# Editing a nanobody against the ParE toxin

The target is plasmid stabilization system protein ParE, from Gammaproteobacteria: MRLKFTHESFNDLVRLREFIAEKNPSAAEKYARKLMSTIQNLIINPELGKILDEKPDVRELVAGNYIVRYSLRGDIIYILKVWHGKEYR

The starting binder is a 118-residue nanobody: EVQLVESGGGLVQPGGSLRLSCTASGMTYDNYEMGWYRQAPGNQRELAATINVFDLTRYADSVKGRFTISRDKNTVYLQMNSLKPEDTAVYYCHLELIVSEYDSLDYWGQGTQVTVSS

Predicted starting complex, target first:
């Protein structure tokens, strides 16, 4: 399976990286790598996330303090949205 | 206009190393994936390695552990170690620009010959 980031999830990741860097620059790189590693693991384990009741084609995975929303379409995993658990979704 | 400038191919003995580079210019989007696909005579073009702006990598199983892809801004590098005769191919730089939710533009370099021969 392949990973693709939508425009929204791309902008989410840029925003999250900048937010962490402002608070703790040394921690930003570590959190970004852990988040990316968890997202990349979906290639091997695409069904890790819970299916959303209201959107059965959409799944959510908790990755540390982050929530990753994604969809499986053929052999592609679309990362739809990424946010911090303390953010309004 | 998007342009891809490739370098680094050549002839090397088995077990040797080569480093390919590819620089992209003229891009209007920053959500992209770059990398290398290769084509041996009589075969279809196949993945070798790709990397995106978040440094998320993909490798073909046949090159894992031997090839390393890396990125510095709009330039990608493919470090090819422990080269084997079966790695002989034309290596094409590839750029996929994500332009909308489900749409992308693909750009290809002219190709760089890599030959592994004793």
């Amino acid at each position: 399976m392949r990973l693709k980031f939508t425009h929204e999830s791309f902008n989410d990741l840029v925003r999250l990286r900048e937010f962490i860097a402002e608070k703790n620059p040394s921690a930003a790189e570590k959190y970004a790598r852990k988040l990316m590693s968890t997202i990349q693991n979906l290639i091997i384990n695409p069904e890790l996330g819970k299916i959303l009741d209201e959107k059965p084609d959409v799944r959510e995975l908790v990755a540390g303090n982050y929530i990753v929303r994604y969809s499986l379409r053929g052999d592609i995993i679309y990362i739809l949205k990424v946010w911090h658990g303390k953010e309004y979704r | 206009e998007v342009q891809l400038v490739e370098s680094g191919g050549g002839l090397v003995q088995p077990g040797g190393s080569l480093r390919l580079s590819c620089t992209a210019s003229g891009m209007t989007y920053d959500n992209y994936e770059m990398g290398w696909y290769r084509q041996a005579p009589g075969n279809q073009r196949e993945l070798a390695a790709t990397i995106n702006v978040f440094d998320l990598t993909r490798y073909a199983d046949s090159v894992k552990g031997r090839f390393t892809i890396s990125r510095d801004k709009n330039t990608v590098y493919l470090q090819m170690n422990s080269l084997k005769p079966e790695d002989t191919a034309v290596y094409y730089c590839h750029l996929e620009l994500i332009v909308s939710e489900y749409d992308s533009l693909d750009y290809w370099g002219q190709g760089t010959q890599v030959t592994v021969s004793s």

The site spans the target's N-terminal strand (Arg2 to Phe5), further strand residues (Ser71, Arg73, Tyr78, Leu80), a helical patch (His7, Phe10, Leu13, Met36, Gln40) and the loop residues Met1, Thr6 and Asp57. Numbering runs sequentially along each chain, without an antibody scheme.

Nothing here has been made or tested: structures and binding effects alike are predictions. Each round makes one edit to the running best. At first that is the starting binder, which the modelling cannot place on the target with confidence.

## CDR3 and the target's strands

Round 1 makes the edit Val99→Tyr in CDR3. This form of the binder is predicted to grip the target about as tightly as the start. Neither residue yields a reliable complex, so there are no contacts to interpret, and Val99 stays.

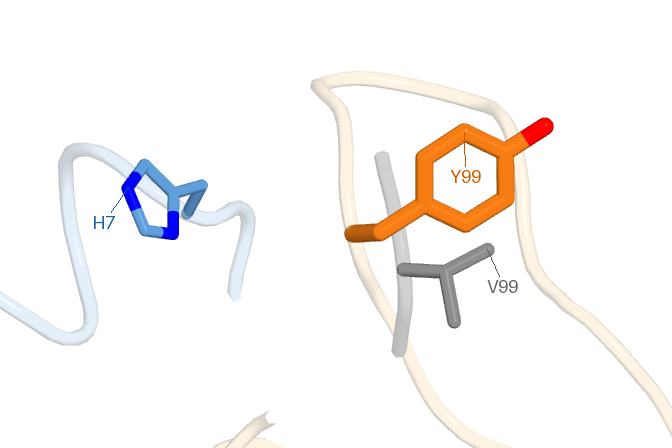
Val99→Tyr near the target's His7, with the old side chain gray, the new one orange and target residues blue. Dashes in these pictures mark polar contacts in a single prediction; a bond that most other predictions lack is treated as absent in the text.

Round 2 makes Glu101→Gln in CDR3. The predicted result is a large gain in binding, and the variant becomes the running best. A well-defined complex appears, in which Gln101 hydrogen-bonds to the target's Ser71, makes a backbone hydrogen bond to Arg73, and rests against Arg73, Tyr78 and Leu80. A neutral amide is probably easier than a carboxylate to shield from water beside Tyr78 and Leu80. Charge pairing with Arg73 alone would have suggested the opposite result.

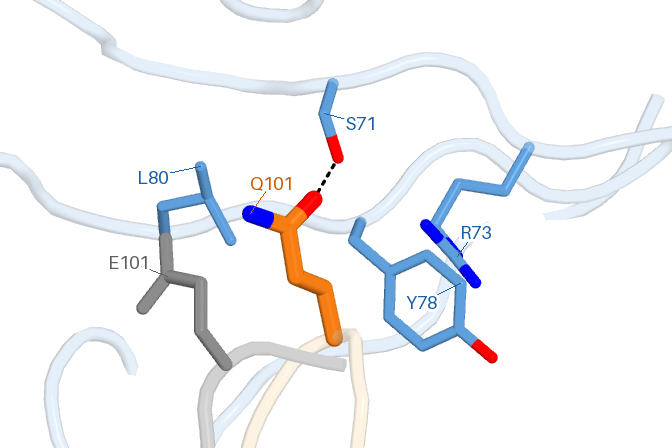
Glu101→Gln with the target's Ser71, Arg73, Tyr78 and Leu80, the old binder laid onto the new pose.

Round 3 makes Glu96→Met in CDR3. For predicted binding, the edit is very harmful. Glu96 forms a salt bridge with the target's Lys4, and with uncharged methionine the binder no longer docks convincingly. The charge pair probably helps anchor the loop, and Glu96 stays.

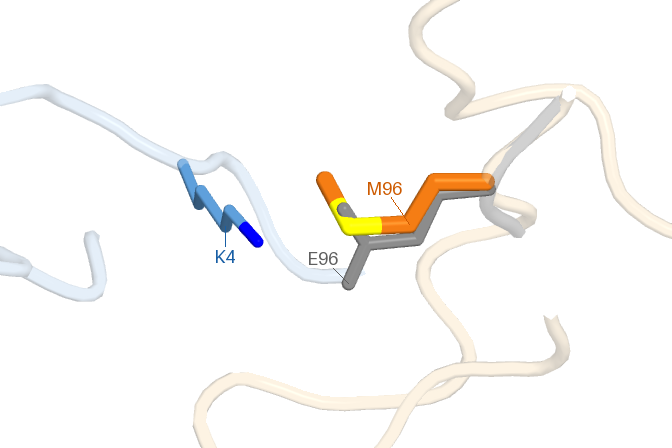
Glu96→Met beside the target's Lys4, the variant laid onto the earlier pose.

## CDR2, CDR1 and the helical patch

Round 4 makes Leu56→Gln in CDR2. The computed outcome is essentially no change. Leu56 lies against the target's Gln40, while glutamine only grazes Leu3, Phe5, Met36 and Gln40. This looks like a tolerant edge position, and leucine is retained.

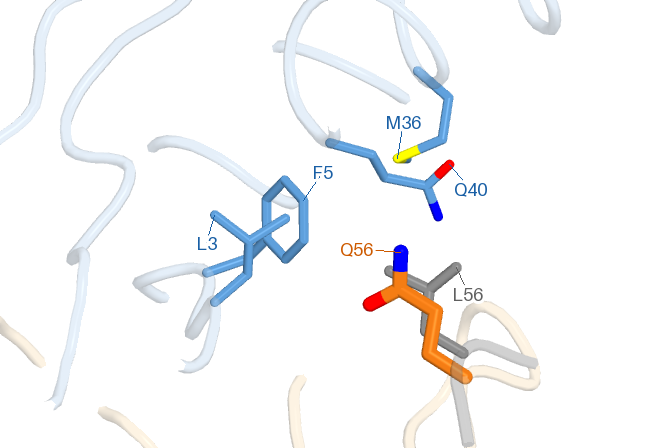
Leu56→Gln with the target's Leu3, Phe5, Met36 and Gln40.

Round 5 makes Asn31→Asp in CDR1. Predicted recognition of the target is better, and the edit is carried forward. Both residues hydrogen-bond to the target's His7 and touch His7 and Phe10, though aspartate gives up a bond to the Phe5 backbone. Elsewhere, the binder's Tyr102 gains a hydrogen bond to the target's Asp57, and the binder's Asp30 leaves Phe10. A carboxylate may be the stronger partner for histidine, but these other shifts blur the explanation.

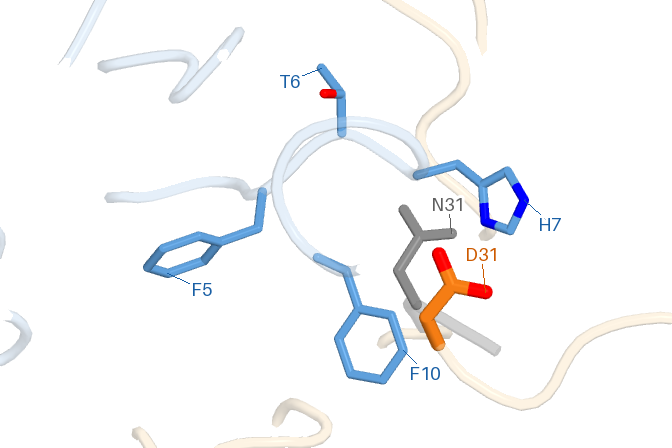
Asn31→Asp with the target's Phe5, Thr6, His7 and Phe10.

## CDR3 beside Arg73 and Tyr78

Round 6 makes Tyr102→Asn in CDR3. This form is predicted to grip the target far less tightly. Tyrosine bonds to the target's Asp57 and leans on Arg73, whereas asparagine leaves no dependable complex. The short amide probably cannot replace the broad surface that a ring offers arginine, and Tyr102 stays.

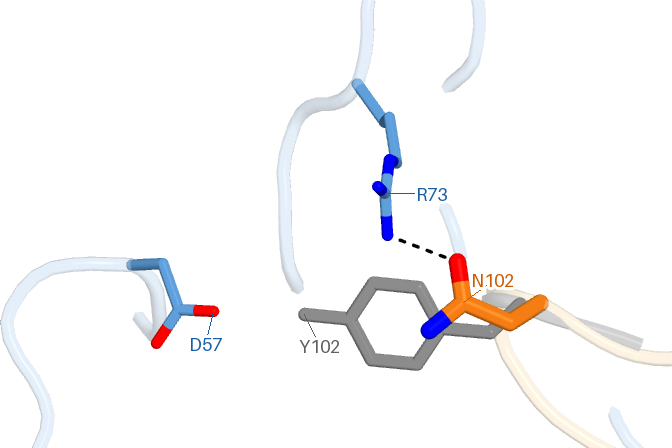
Tyr102→Asn with the target's Asp57 and Arg73.

Round 7 makes Ile98→Phe in CDR3. The modelled result is a large loss relative to the running best. Ile98 nestles among the target's Lys4, Phe5, Thr6 and Tyr78, with a backbone-to-backbone hydrogen bond to His7. With phenylalanine the placement becomes uncertain, plausibly because the ring is too bulky for this space, and the edit is dropped.

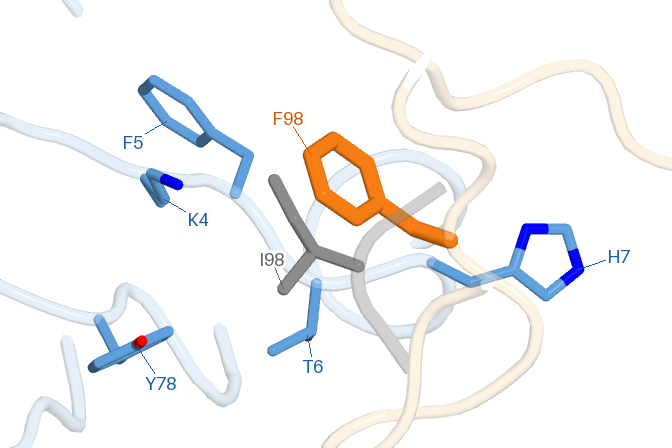
Ile98→Phe with the target's Lys4, Phe5, Thr6, His7 and Tyr78, the variant laid onto the earlier pose.

Round 8 makes Ile98→Val at the same position. For predicted binding, the edit is beneficial, and it joins the running best. Valine keeps the same neighbors and the backbone bond to His7, while the binder's Asp30 returns to the target's Phe10. One carbon smaller but still branched and hydrophobic, valine may let the loop settle more comfortably.

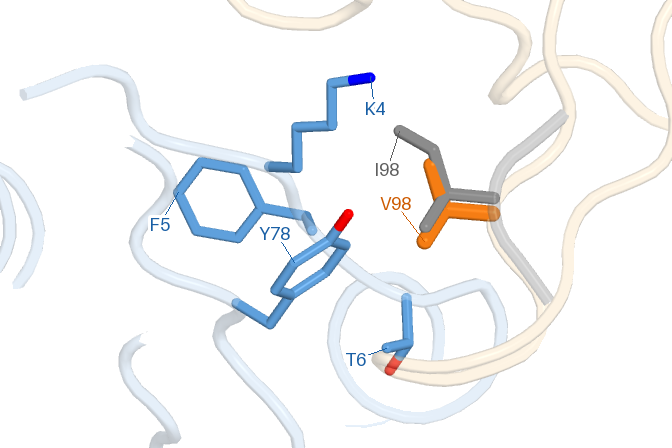
Ile98→Val with the target's Lys4, Phe5, Thr6 and Tyr78.

## CDR2 around Phe10

Round 9 makes Phe54→Ser in CDR2. The computed outcome is a large loss. Phe54 sits in a hydrophobic cluster formed by the target's Phe5, Phe10, Leu13 and Met36, and the serine variant has no trustworthy binding mode. A small hydroxyl side chain presumably leaves that patch uncovered, so Phe54 stays.

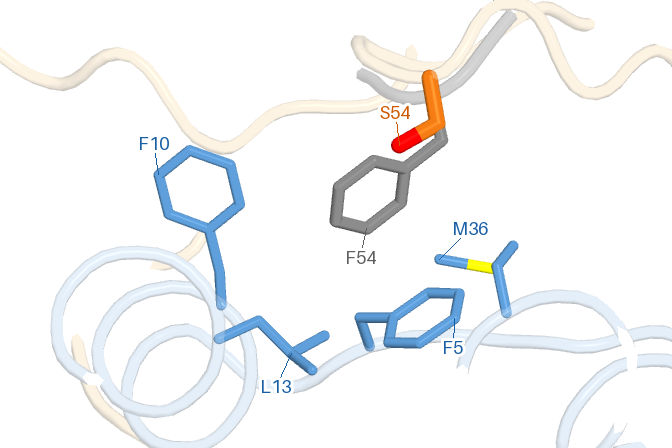
Phe54→Ser with the target's Phe5, Phe10, Leu13 and Met36, the variant laid onto the earlier pose.

Round 10 makes Val53→Ser in CDR2. Predicted recognition is poorer, and valine is kept. Both residues touch the target's Phe10, and the binder's Leu56 even gains contact with Met36. The loss probably reflects the quality of the contact, since serine offers an aromatic ring less nonpolar surface.

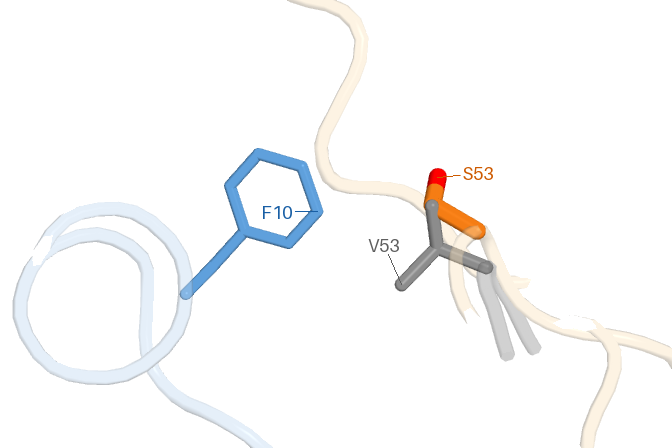
Val53→Ser beside the target's Phe10.

## The N-terminal strand and its neighbors

Round 11 makes Glu96→Val in CDR3. This form is predicted to grip the target far less tightly and is set aside. Glutamate lies along the target's Lys4 and pairs with its charge, while valine hardly reaches it. The binder's Asp30 also loses Phe10. With methionine faring badly too, the missing negative charge is the likeliest common cause.

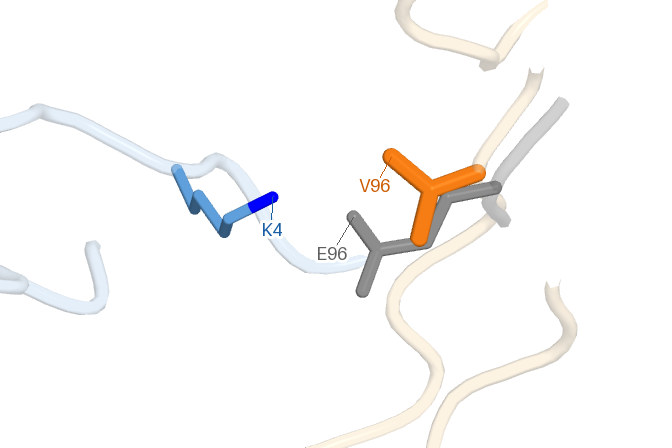
Glu96→Val beside the target's Lys4.

Round 12 makes Arg58→Lys in CDR2. The predicted result is a large loss, so arginine remains. Arg58 presses against the target's Arg2 despite their like charges, and with lysine the complex is no longer well defined. Flat guanidinium groups can stack, so lysine may keep the repulsion while losing the compensating contact.

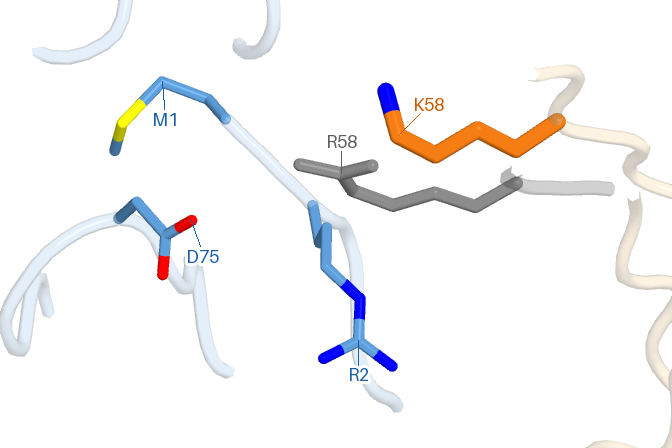
Arg58→Lys with the target's Met1, Arg2 and Asp75.

Round 13 makes Gln101→Val in CDR3. For modelled binding, the edit is harmful and is not kept. Valine still touches the target's Arg73 and Tyr78 but loses Ser71, Leu80 and the backbone bond to Arg73. The binder's Tyr102 switches its hydrogen bond from Asp57 to Arg73. Valine seems to lack the reach and polar tip that suit this surface.

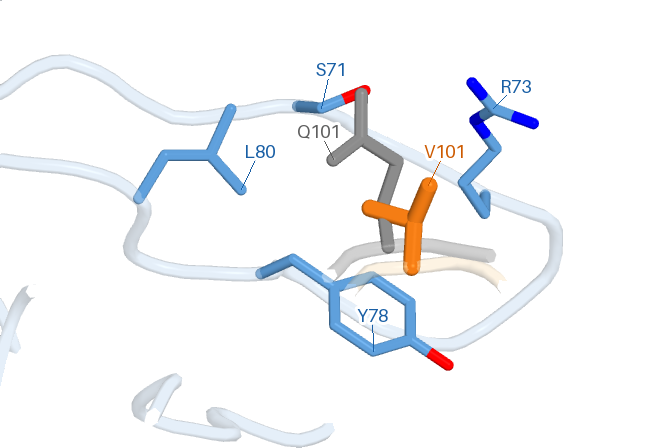
Gln101→Val with the target's Ser71, Arg73, Tyr78 and Leu80.

Round 14 makes Val98→Ser in CDR3. The computed outcome is a large loss, and Val98 stays. Valine fits against the target's Lys4, Phe5, Thr6 and Tyr78, whereas serine leaves the binder without a settled position. Serine could in principle make the same backbone bond to His7, so the compact hydrophobic side chain appears to matter in its own right.

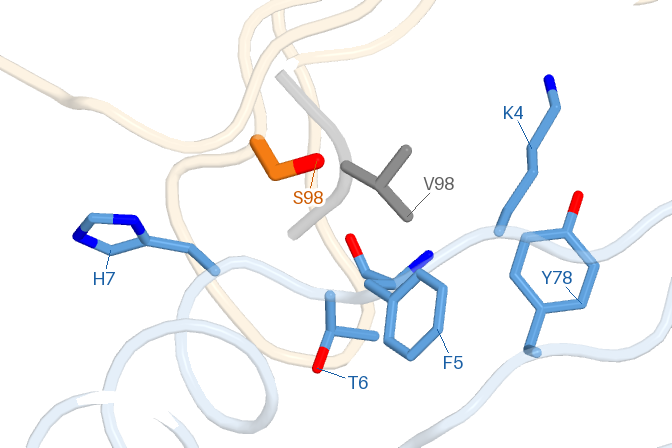
Val98→Ser with the target's Lys4, Phe5, Thr6, His7 and Tyr78, the variant laid onto the earlier pose.

Round 15 makes Arg58→Tyr in CDR2. Predicted recognition is better, and this variant becomes the running best. Tyrosine keeps the contact with the target's Arg2 without bringing a like charge close to it. A flat, neutral side chain plausibly suits arginine best, which fits the order tyrosine, then arginine, then lysine.

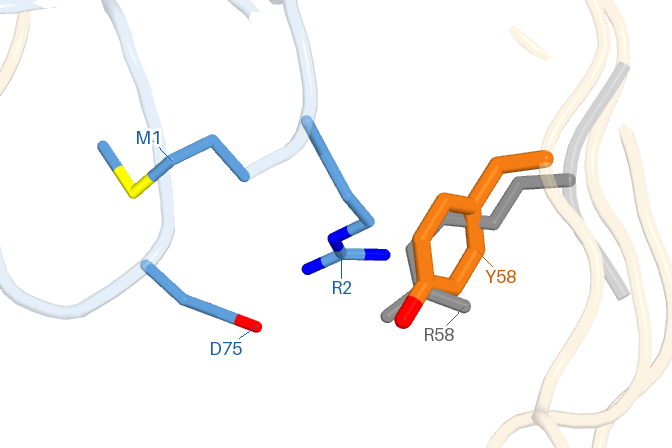
Arg58→Tyr with the target's Met1, Arg2 and Asp75.

## Around His7, Phe5 and Arg73

Round 16 makes Asp31→Trp in CDR1. This form is predicted to grip the target less tightly, so aspartate stays. Tryptophan touches the target's His7 and Phe10 but drops the hydrogen bond to His7, and the binder's Tyr29 and Leu97 lose contact with that histidine too. New contacts from the binder's Leu56 to Met36 and Val98 to Phe5 apparently do not compensate. The large ring may crowd a spot suited to a small polar group.

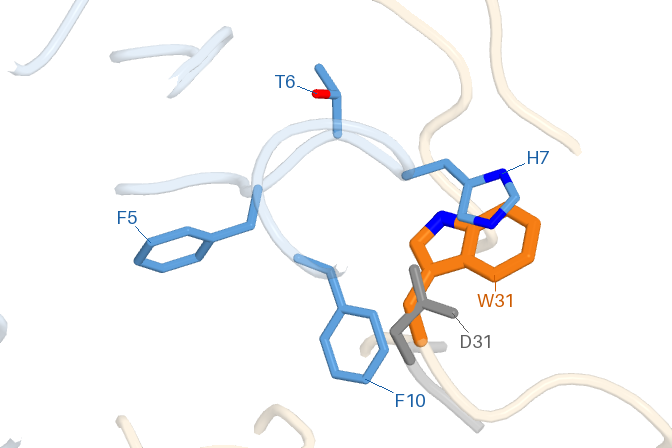
Asp31→Trp with the target's Phe5, Thr6, His7 and Phe10.

Round 17 makes Gln101→Leu in CDR3. The modelled result is a loss, and glutamine is retained. Leucine keeps the backbone bond to the target's Arg73 and touches Ser71, Arg73 and Tyr78, but misses Leu80. The binder's Leu97 also leaves His7, and Tyr102 loses its bond to Asp57. Valine misses Leu80 as well, suggesting that glutamine's length is part of its advantage.

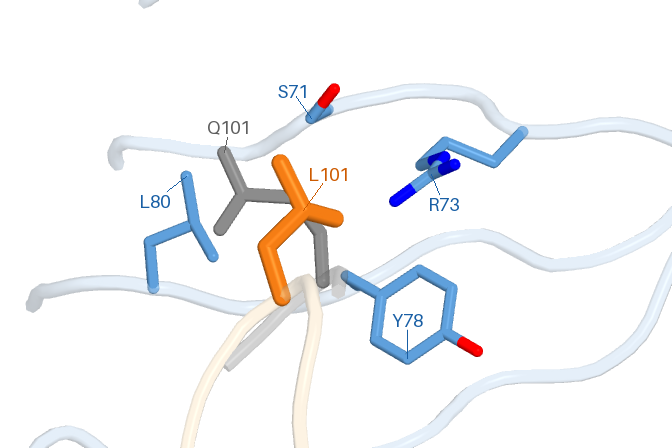
Gln101→Leu with the target's Ser71, Arg73, Tyr78 and Leu80.

Round 18 makes Asn52→Asp in CDR2. For predicted binding, the edit is inconsequential, and Asn52 stays. Either residue only brushes the target's Phe5, so the added charge has no evident partner. The binder's framework residue Leu47 loses contact with Arg2 at no apparent cost.

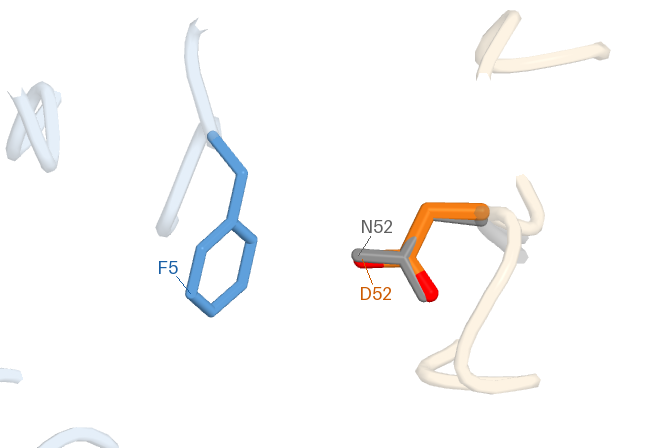
Asn52→Asp beside the target's Phe5.

Round 19 makes Tyr102→Phe in CDR3. The computed outcome is essentially no change, and tyrosine remains. Phenylalanine cannot hydrogen-bond to the target's Asp57 but still lies on Arg73. Set beside the asparagine result, this suggests that the ring matters much more than the hydroxyl.

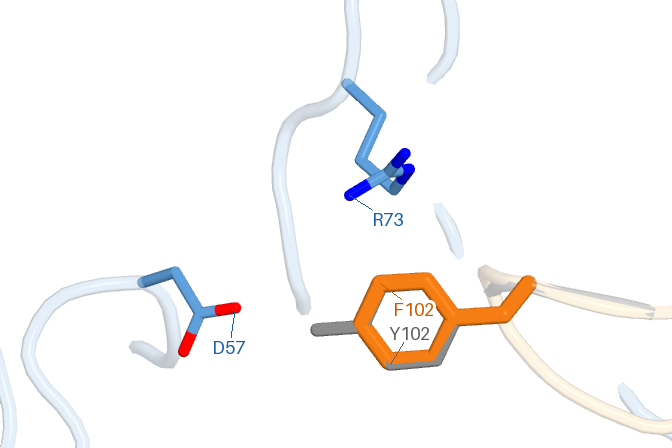
Tyr102→Phe with the target's Asp57 and Arg73.

## The whole interface

The overall best carries Asn31→Asp, Arg58→Tyr, Ile98→Val and Glu101→Gln. It is predicted to bind far better than the start, with a confidently modelled interface.

Its sequence is: EVQLVESGGGLVQPGGSLRLSCTASGMTYDDYEMGWYRQAPGNQRELAATINVFDLTYYADSVKGRFTISRDKNTVYLQMNSLKPEDTAVYYCHLELVVSQYDSLDYWGQGTQVTVSS

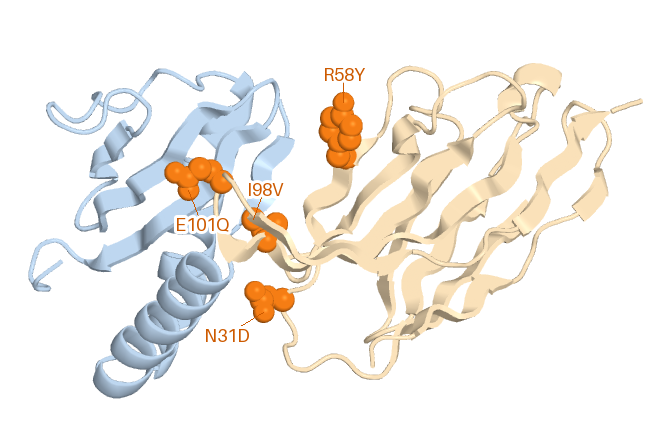
The final complex, with the target pale blue, the binder pale orange and the side chains that differ from the start as orange spheres.

Against ParE, the predictions favor a CDR3 with a negative charge at 96 for the target's Lys4, and a compact, branched hydrophobic residue at 98 against Lys4, Thr6 and Tyr78. They favor a long, neutral amide at 101, reaching across Arg73, Tyr78 and Leu80, and an aromatic ring at 102 on Arg73.

In the other loops, they favor phenylalanine at 54 for the target's Phe5, Phe10, Leu13 and Met36, supported by a nonpolar residue at 53. Aspartate at 31 suits His7, and a neutral aromatic at 58 suits Arg2. Positions 52 and 56 tolerate the substitutions tried.

The predictions argue against small polar residues at 53, 54, 98 and 102, bulky rings at 31 and 98, and a positive charge at 58, especially lysine. They also disfavor removing the charge at 96, or placing glutamate or a shorter aliphatic side chain at 101.